# Nanobody replacements against a pyridoxamine 5'-phosphate oxidase domain protein

The target is a pyridoxamine 5'-phosphate oxidase N-terminal domain-containing protein from Candidatus Wolfebacteria.

Target sequence: MNLTEKQKELLNRRKVVALATASKDADPQVTFVEINLVEDDDLVFTDNQMTTARNNILENGKVVLMAFEQDYGYCLKLFGTAQYHTGGERFEYVKHLADNEGFSPRAAVVITIEHVIEFS

Starting nanobody, numbered sequentially along the chain: QVQLVESGGGLVQAGGSLRLSCAASGSTFSNLNFGWYRQAPGKERELVAAIKRVGGITYYADSVKGRFTISRDNAKNTVYLQMNSLKPEDTAVYYCAARYSGETYPYWGQGTQVTVSS

Modelled complex:
């Protein structure tokens, strides 16, 4: 599903978001990630050193992201499916980001957005 | 403007340790990513360690892995480089550098000299 311009504006400004994942046994995990790219229907961030979140994504790909204004006046929950790219265009994109200079990216994580809840 | 002030350099014998500090001001510290660069006489400046603003994500050059540790203390607005098992080839001017996400490092400290005697 396509993100609205307002939703994209928040994500481009509030790039550090909470990422929730779970194992196939529903063991939950949450961590912070920094979004590298916001497109109409997907988001991209880099896996440099993820652990449990990486294992969960490789196992079942189900994710929720949460972004919010600092005053909590506009908040997003983004439900989607994560894909783990160790090659191809998305991986080449993250490898060449200024943010990753010096680092050793393992993958681009691409989140296809399926459902969005706005709240305040 | 982001301002960076390094300290902790000096003369140390091979096998010794030093801890460099970089105090940052002029911006919200938690919005900055940091790197430590070094430059030896006649050589180009090189990135030896870096730390991202989120996730505890670090980088180390192969020449310093296992000996150097970068860390940040957001409460003190300070970045550290712990240097253990120092070698004469670690002799250089060490620079703290900072950037916002999406930038290369535009903000630099004055540098601090580290000299490791054999």
């Amino acid at each position: 599903m396509n993100l609205t311009e307002k939703q994209k504006e928040l994500l481009n400004r509030r790039k550090v978001v909470a990422l929730a994942t779970a194992s196939k046994d529903a063991d939950p995990q949450v961590t912070f990630v920094e979004i590298n790219l916001v497109e109409d229907d997907d988001l991209v961030f880099t896996d440099n050193q993820m652990t449990t979140a990486r294992n969960n994504i490789l196992e079942n790909g189900k994710v929720v992201l949460m972004a919010f204004e600092q005053d909590y006046g506009y908040c997003l929950k983004l439900f989607g499916t994560a894909q783990y790219h160790t090659g191809g265009e998305r991986f080449e994109y993250v490898k060449h980001l200024a943010d990753n200079e010096g680092f050793s990216p393992r993958a681009a994580v691409v989140i296809t957005i399926e459902h969005v809840i706005e709240f305040s | 403007q982001v301002q960076l002030v390094e300290s902790g350099g000096g003369l140390v014998q091979a096998g010794g340790s030093l801890r460099l500090s970089c105090a940052a001001s002029g911006s919200t510290f938690s919005n900055l990513n940091f790197g430590w660069y070094r430059q030896a006489p006649g050589k180009e400046r090189e990135l030896v360690a870096a730390i991202k603003r989120v996730g505890g994500i670090t980088y180390y050059a192969d020449s310093v892995k296992g000996r150097f540790t970068i860390s940040r203390d957001n409460a003190k607005n300070t970045v550290y480089l712990q240097m253990n098992s120092l070698k004469p080839e670690d002799t250089a001017v060490y620079y703290c550098a900072a950037r916002y996400s999406g930038e290369t490092y535009p903000y630099w400290g004055q540098g601090t000299q580290v000299t490791v005697s054999s």

Every structure described here, and every gain, loss or unchanged result, is a computational estimate rather than a measurement.

## Trial 1: Lys52Arg and Arg99Lys

In the binder's CDR2, Lys52 hydrogen-bonds to target Asn100 and the Asp99 backbone and rests against target Phe103. In CDR3, Arg99 forms a salt bridge with target Asp99. With both replaced, the predicted hold on the target is far looser, and the starting design remains the running best.

The variant has no reliable placement. Both charges are preserved, so side-chain shape probably matters at one or both sites.

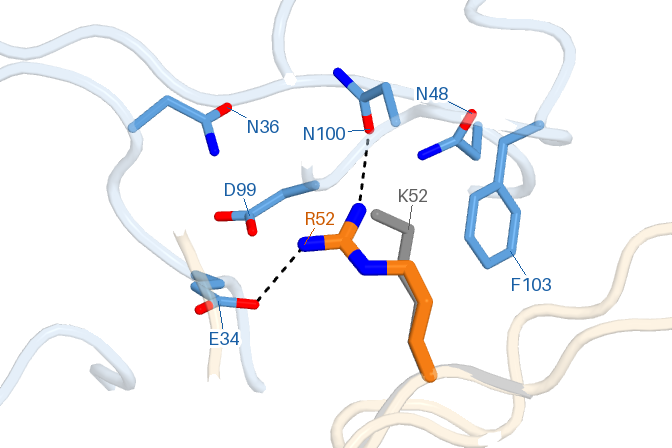
Lys52Arg near target Asp99, Asn100 and Phe103, with the old side chain gray, the new one orange and target residues blue. Throughout, dashed lines are the polar contacts of just the one model drawn; some don't hold up in repeat predictions, and the text doesn't count them.

## Trial 2: Arg53Lys

Binder Arg53, in CDR2, forms a salt bridge with target Glu34. With lysine here, the binder is predicted to bind more loosely, so arginine stays.

Lys53 still makes the bridge. Arginine's longer reach and broad guanidinium group may suit this carboxylate better.

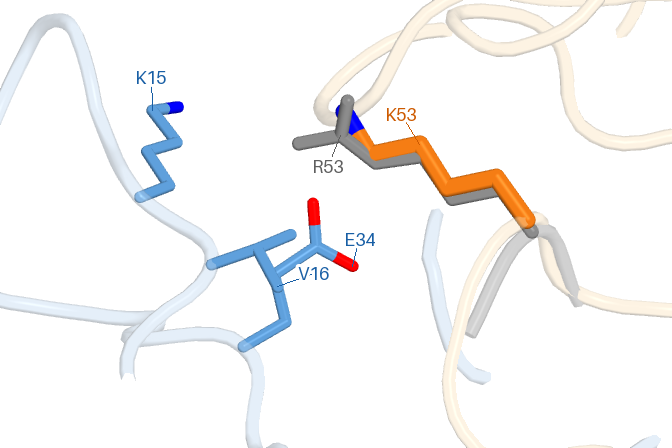
Arg53Lys beside target Lys15, Val16 and Glu34.

## Trial 3: Ser101Ala

Binder Ser101, in CDR3, hydrogen-bonds to target Glu34. The alanine variant's computed affinity decreases, and it is set aside.

Ala101 only grazes target Glu34 and Asp99, while binder Arg99 moves its salt bridge from target Asp99 to Glu101. The missing hydroxyl is the likeliest cost.

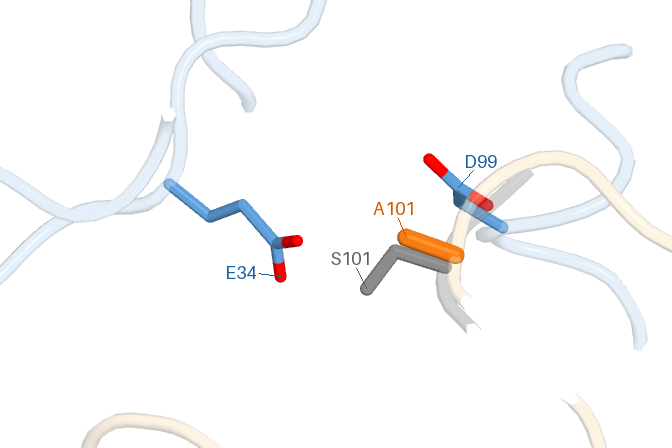
Ser101Ala with target Glu34 and Asp99.

## Trial 4: Thr58Ile

Binder Thr58, in CDR2, hydrogen-bonds through its backbone to target Gln49. When isoleucine is introduced, the modelled complex is about as tight as before, and the running best keeps threonine.

The backbone bond survives, although binder Ile57 no longer lies against Gln49. A contact made by the main chain probably depends little on the side chain.

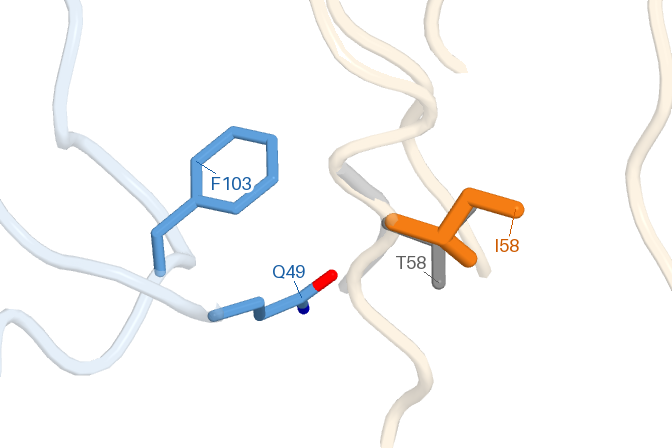
Thr58Ile with target Gln49 and Phe103.

## Trial 5: Gly102Leu and Glu103Tyr

In CDR3, the backbone of binder Gly102 hydrogen-bonds to target Asp99, and binder Glu103 brushes target Ala98 and Asp99. The two replacements greatly loosen the predicted hold, and neither is kept.

No dependable bound arrangement emerges. The added bulk may crowd the loop, but the two effects cannot be separated here.

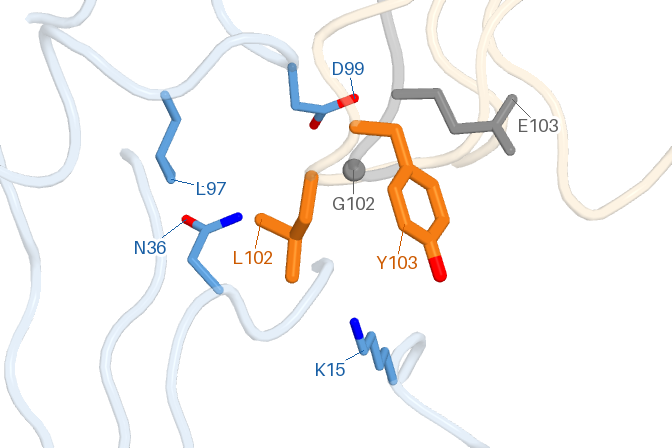
Gly102Leu and Glu103Tyr near target Lys15, Asn36, Leu97 and Asp99.

## Trial 6: Ile51Leu and Ser101Asp

Binder Ile51, in CDR2, has only marginal contact with target Phe103, while binder Ser101 hydrogen-bonds to target Glu34. With both replaced, the binder is expected to bind much more loosely, and the pair is dropped.

The variant's contacts are uncertain. An aspartate could be repelled by target Glu34 and Asp99, though Ile51Leu may contribute too.

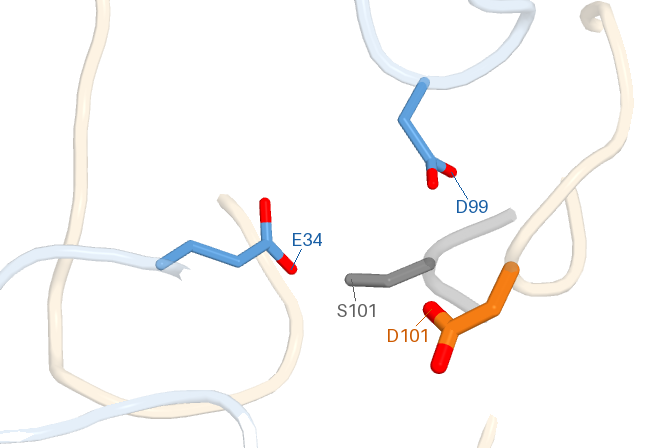
Ser101Asp beside target Glu34 and Asp99.

## Trial 7: Gly56Ile

Binder Gly56, in CDR2, lightly touches target Gln49. The isoleucine variant's predicted affinity falls steeply, leaving the running best unchanged.

The variant cannot be placed with confidence, so contacts offer no explanation. A bulky, beta-branched residue may distort this part of the loop.

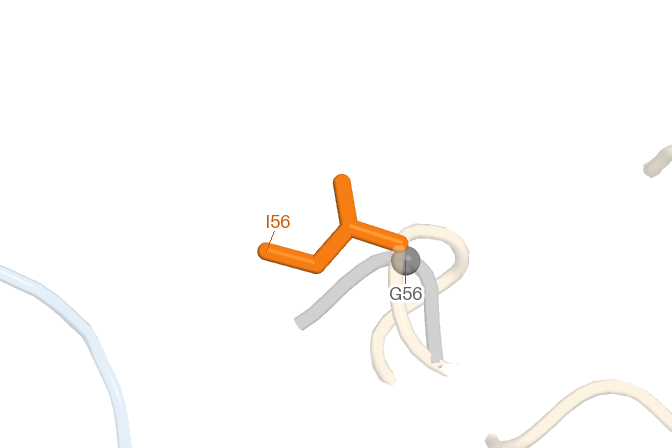
Gly56Ile laid onto the earlier design's pose, with no target residue close enough to draw.

## Trial 8: Tyr59Val

Binder Tyr59, in CDR2, lies against Gly102 and Phe103 in a target loop. When valine is introduced, the modelled complex is tighter, and this variant becomes the running best.

Val59 touches the same two residues, so the gain is not explained by new partners. A compact hydrophobic group may fit this surface more comfortably than a large phenol ring.

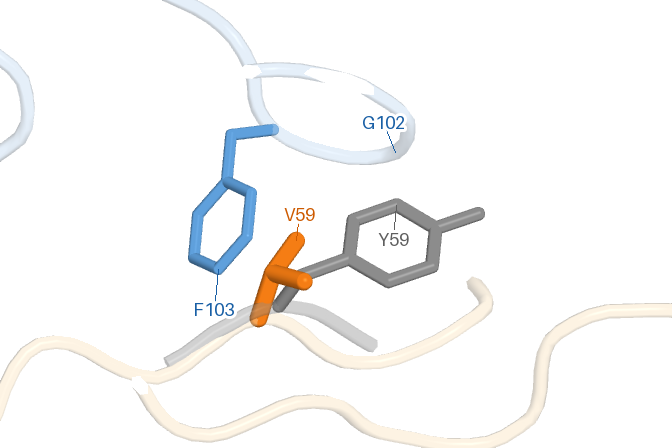
Tyr59Val against target Gly102 and Phe103.

## Trial 9: Arg53Trp

Tryptophan replaces the binder arginine that pairs with target Glu34. The predicted hold becomes far looser, and the replacement is discarded.

Trp53 leans on target Val16, while binder Val54 and Ser101 gain packing against target Val33 and Glu34, respectively. The salt bridge is gone, and the extra packing apparently cannot make up for it.

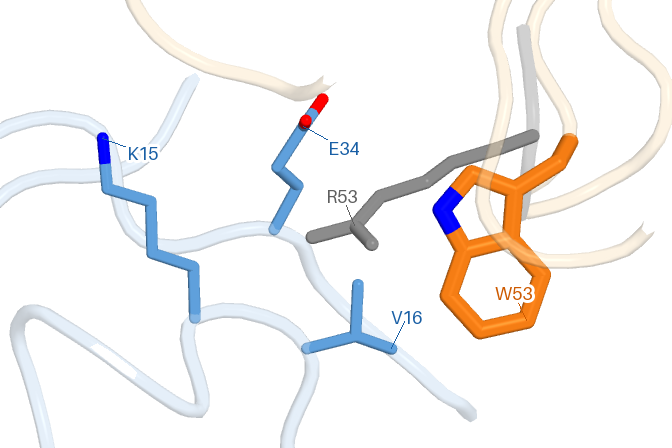
Arg53Trp with target Lys15, Val16 and Glu34.

## Trial 10: Val59Ile and Gly102Arg

Binder Val59 sits against target Gly102 and Phe103, and the binder's own Gly102 makes a backbone hydrogen bond to target Asp99. With both replaced, binding is predicted to be much looser, so the running best stands.

No trustworthy pose results. Either larger side chain could crowd the interface, and arginine might also be repelled by nearby target Lys15.

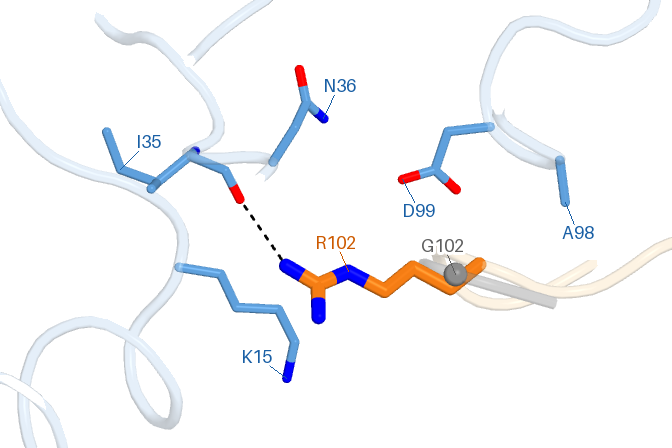
Gly102Arg near target Lys15, Asn36, Ala98 and Asp99.

## Trial 11: Gly56Pro and Tyr100Asn

Binder Gly56 skims target Gln49, and binder Tyr100, in CDR3, just reaches target Asp99. The double variant's computed affinity increases, and both replacements join Val59 in the running best.

Pro56 makes no consistent target contact, and Asn100 remains marginal. Elsewhere, binder Asn33 in CDR1 gains a hydrogen bond to target Asp99. Binder Arg99 leaves that aspartate to rest against target Ala98 and hydrogen-bond to its backbone. The benefit therefore seems indirect: proline may stiffen CDR2 in a shape that isoleucine does not support, or asparagine may let CDR3 settle differently. Neither can be credited alone.

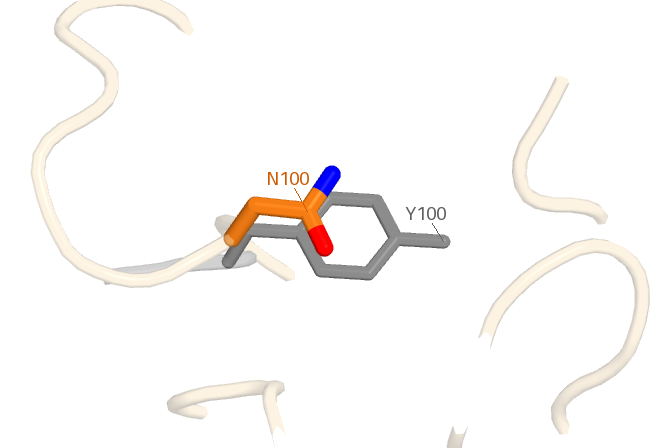
Tyr100Asn, with no target residue near enough to draw.

## Trial 12: Lys52Asn

Binder Lys52 hydrogen-bonds to target Asn100 and the Asp99 backbone while lying against target Phe103. When asparagine is introduced, the predicted complex is far weaker, so lysine stays.

The binder's position becomes uncertain. Asparagine is probably too short to serve all three partners, whereas lysine offers a long hydrocarbon stem ending in a charged hydrogen-bond donor.

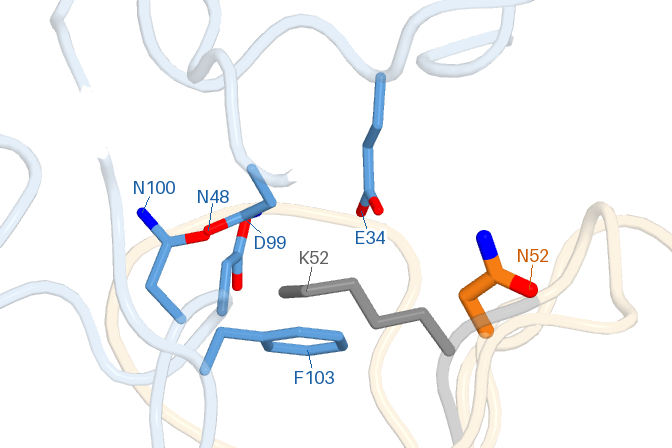
Lys52Asn near target Asp99, Asn100 and Phe103.

## Trial 13: Gly102Asn

Binder Gly102 contacts target Asp99 through a backbone hydrogen bond. Asparagine leaves the predicted hold about the same and is not carried forward.

Asn102 keeps that bond, adds one to the target Asp99 backbone, and nestles against target Leu97 and Asp99. Binder Tyr37 gains a hydrogen bond to target Glu101, and binder Arg99 regains its bridge to target Asp99. However, binder Arg99 and Ser101 lose hydrogen bonds to target Ala98 and Asp99, respectively, so gains and losses plausibly cancel.

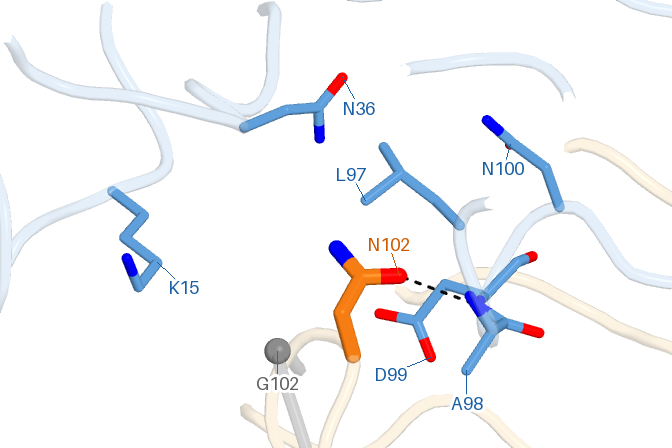
Gly102Asn with target Leu97, Ala98, Asp99 and Asn100.

## Trial 14: Arg99Ser and Asn100Asp

Binder Arg99 contacts target Ala98 and forms a salt bridge with target Glu101, while binder Asn100 grazes target Asp99. With both replaced, the binder is expected to bind more loosely, and neither is adopted.

Ser99 hardly reaches target Asp99, and Asp100 only brushes target Lys15. Binder Ser101 loses its hydrogen bonds to target Glu34 and Asp99, although binder Asn33 and Tyr37 gain contacts. Removing a positive charge while adding a negative one likely suits this acidic patch poorly.

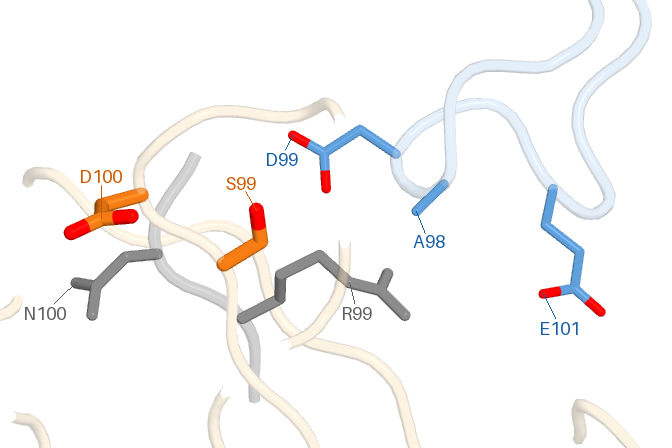
Arg99Ser and Asn100Asp near target Ala98, Asp99 and Glu101.

## Trial 15: Gly102Leu

Leucine, now on its own, replaces the binder glycine whose backbone bonds to target Asp99. The variant's predicted affinity decreases, and glycine is retained.

Leu102 rests against target Lys15 and lacks the backbone bond. Binder Asn33 and Ser101 also lose their hydrogen bonds to the target, while binder Tyr37 and Leu47 gain contact with target Glu101. Leucine seems to disturb the polar network around target Asp99, which asparagine largely preserves.

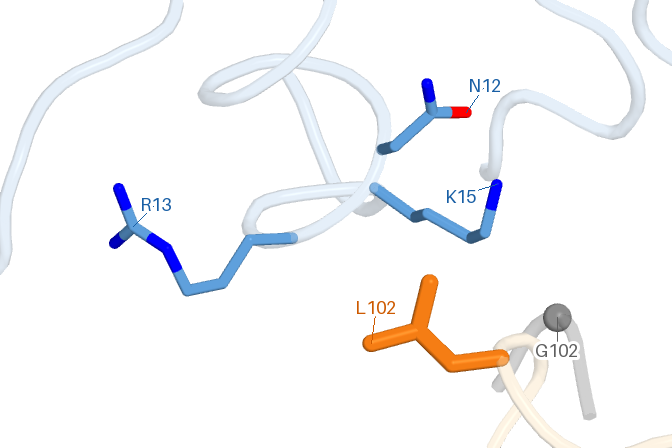
Gly102Leu near target Asn12, Arg13 and Lys15, with the old binder laid onto the new pose.

## Trial 16: Arg53His

Binder Arg53 still forms its salt bridge with target Glu34. When histidine is introduced, the modelled complex is weaker, and the running best keeps arginine.

His53 makes a hydrogen bond to Glu34 instead. Binder Asn33 loses its bond to target Asp99, and binder Arg99 swings back from target Ala98 to Asp99. Shorter and mostly uncharged, histidine probably replaces only part of arginine's attraction.

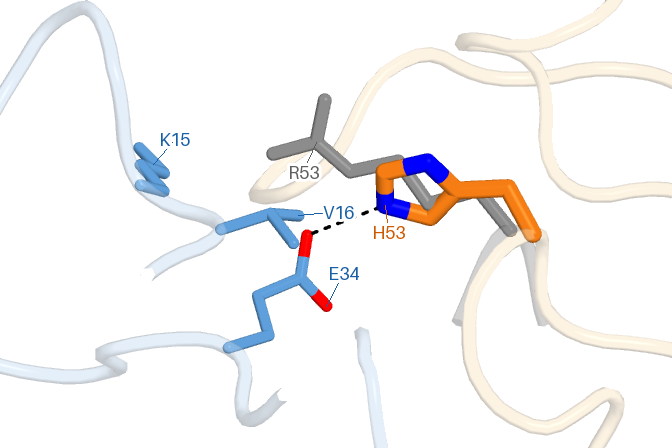
Arg53His beside target Lys15, Val16 and Glu34.

## Final design

The overall best design comes from trial 11 and carries Gly56Pro, Tyr59Val and Tyr100Asn. It is predicted to bind far more tightly than the starting nanobody, with moderate confidence in the modelled interface.

Final sequence: QVQLVESGGGLVQAGGSLRLSCAASGSTFSNLNFGWYRQAPGKERELVAAIKRVGPITVYADSVKGRFTISRDNAKNTVYLQMNSLKPEDTAVYYCAARNSGETYPYWGQGTQVTVSS

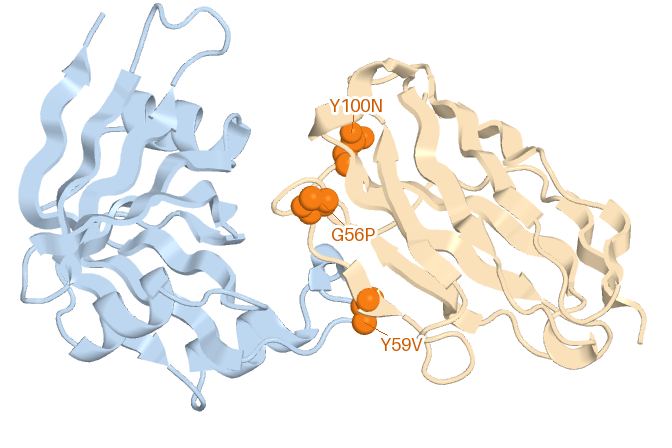
The final complex, with the target pale blue, the binder pale orange and side chains that differ from the start as orange spheres.

## What this target wants from a binder

The predictions favor positive charges and hydrogen-bond donors facing target Glu34, Asp99 and Glu101. On the binder, that means lysine at 52, arginine at 53 and a serine hydroxyl at 101, supported by Asn33 and Arg99, although Arg99 is only ever replaced as part of a pair. Binder position 102 does best with glycine or asparagine, both of which keep the backbone bond to target Asp99.

They also favor modest hydrophobic side chains alongside this polar network. Binder Ala50, Ile57 and Val59 cover target Phe103, binder Val54 meets target Val16 and Phe32, and framework Leu47 meets target Gly102. Valine outperforms tyrosine at binder position 59, and binder Pro56 and Asn100 help as a pair despite little direct contact.

The predictions argue against trading binder Arg53 for lysine or an aromatic ring, shortening Lys52, removing the Ser101 hydroxyl, or placing isoleucine at 56 or leucine at 102. New acidic residues in CDR3 also look unfavorable, though that evidence comes only from paired replacements.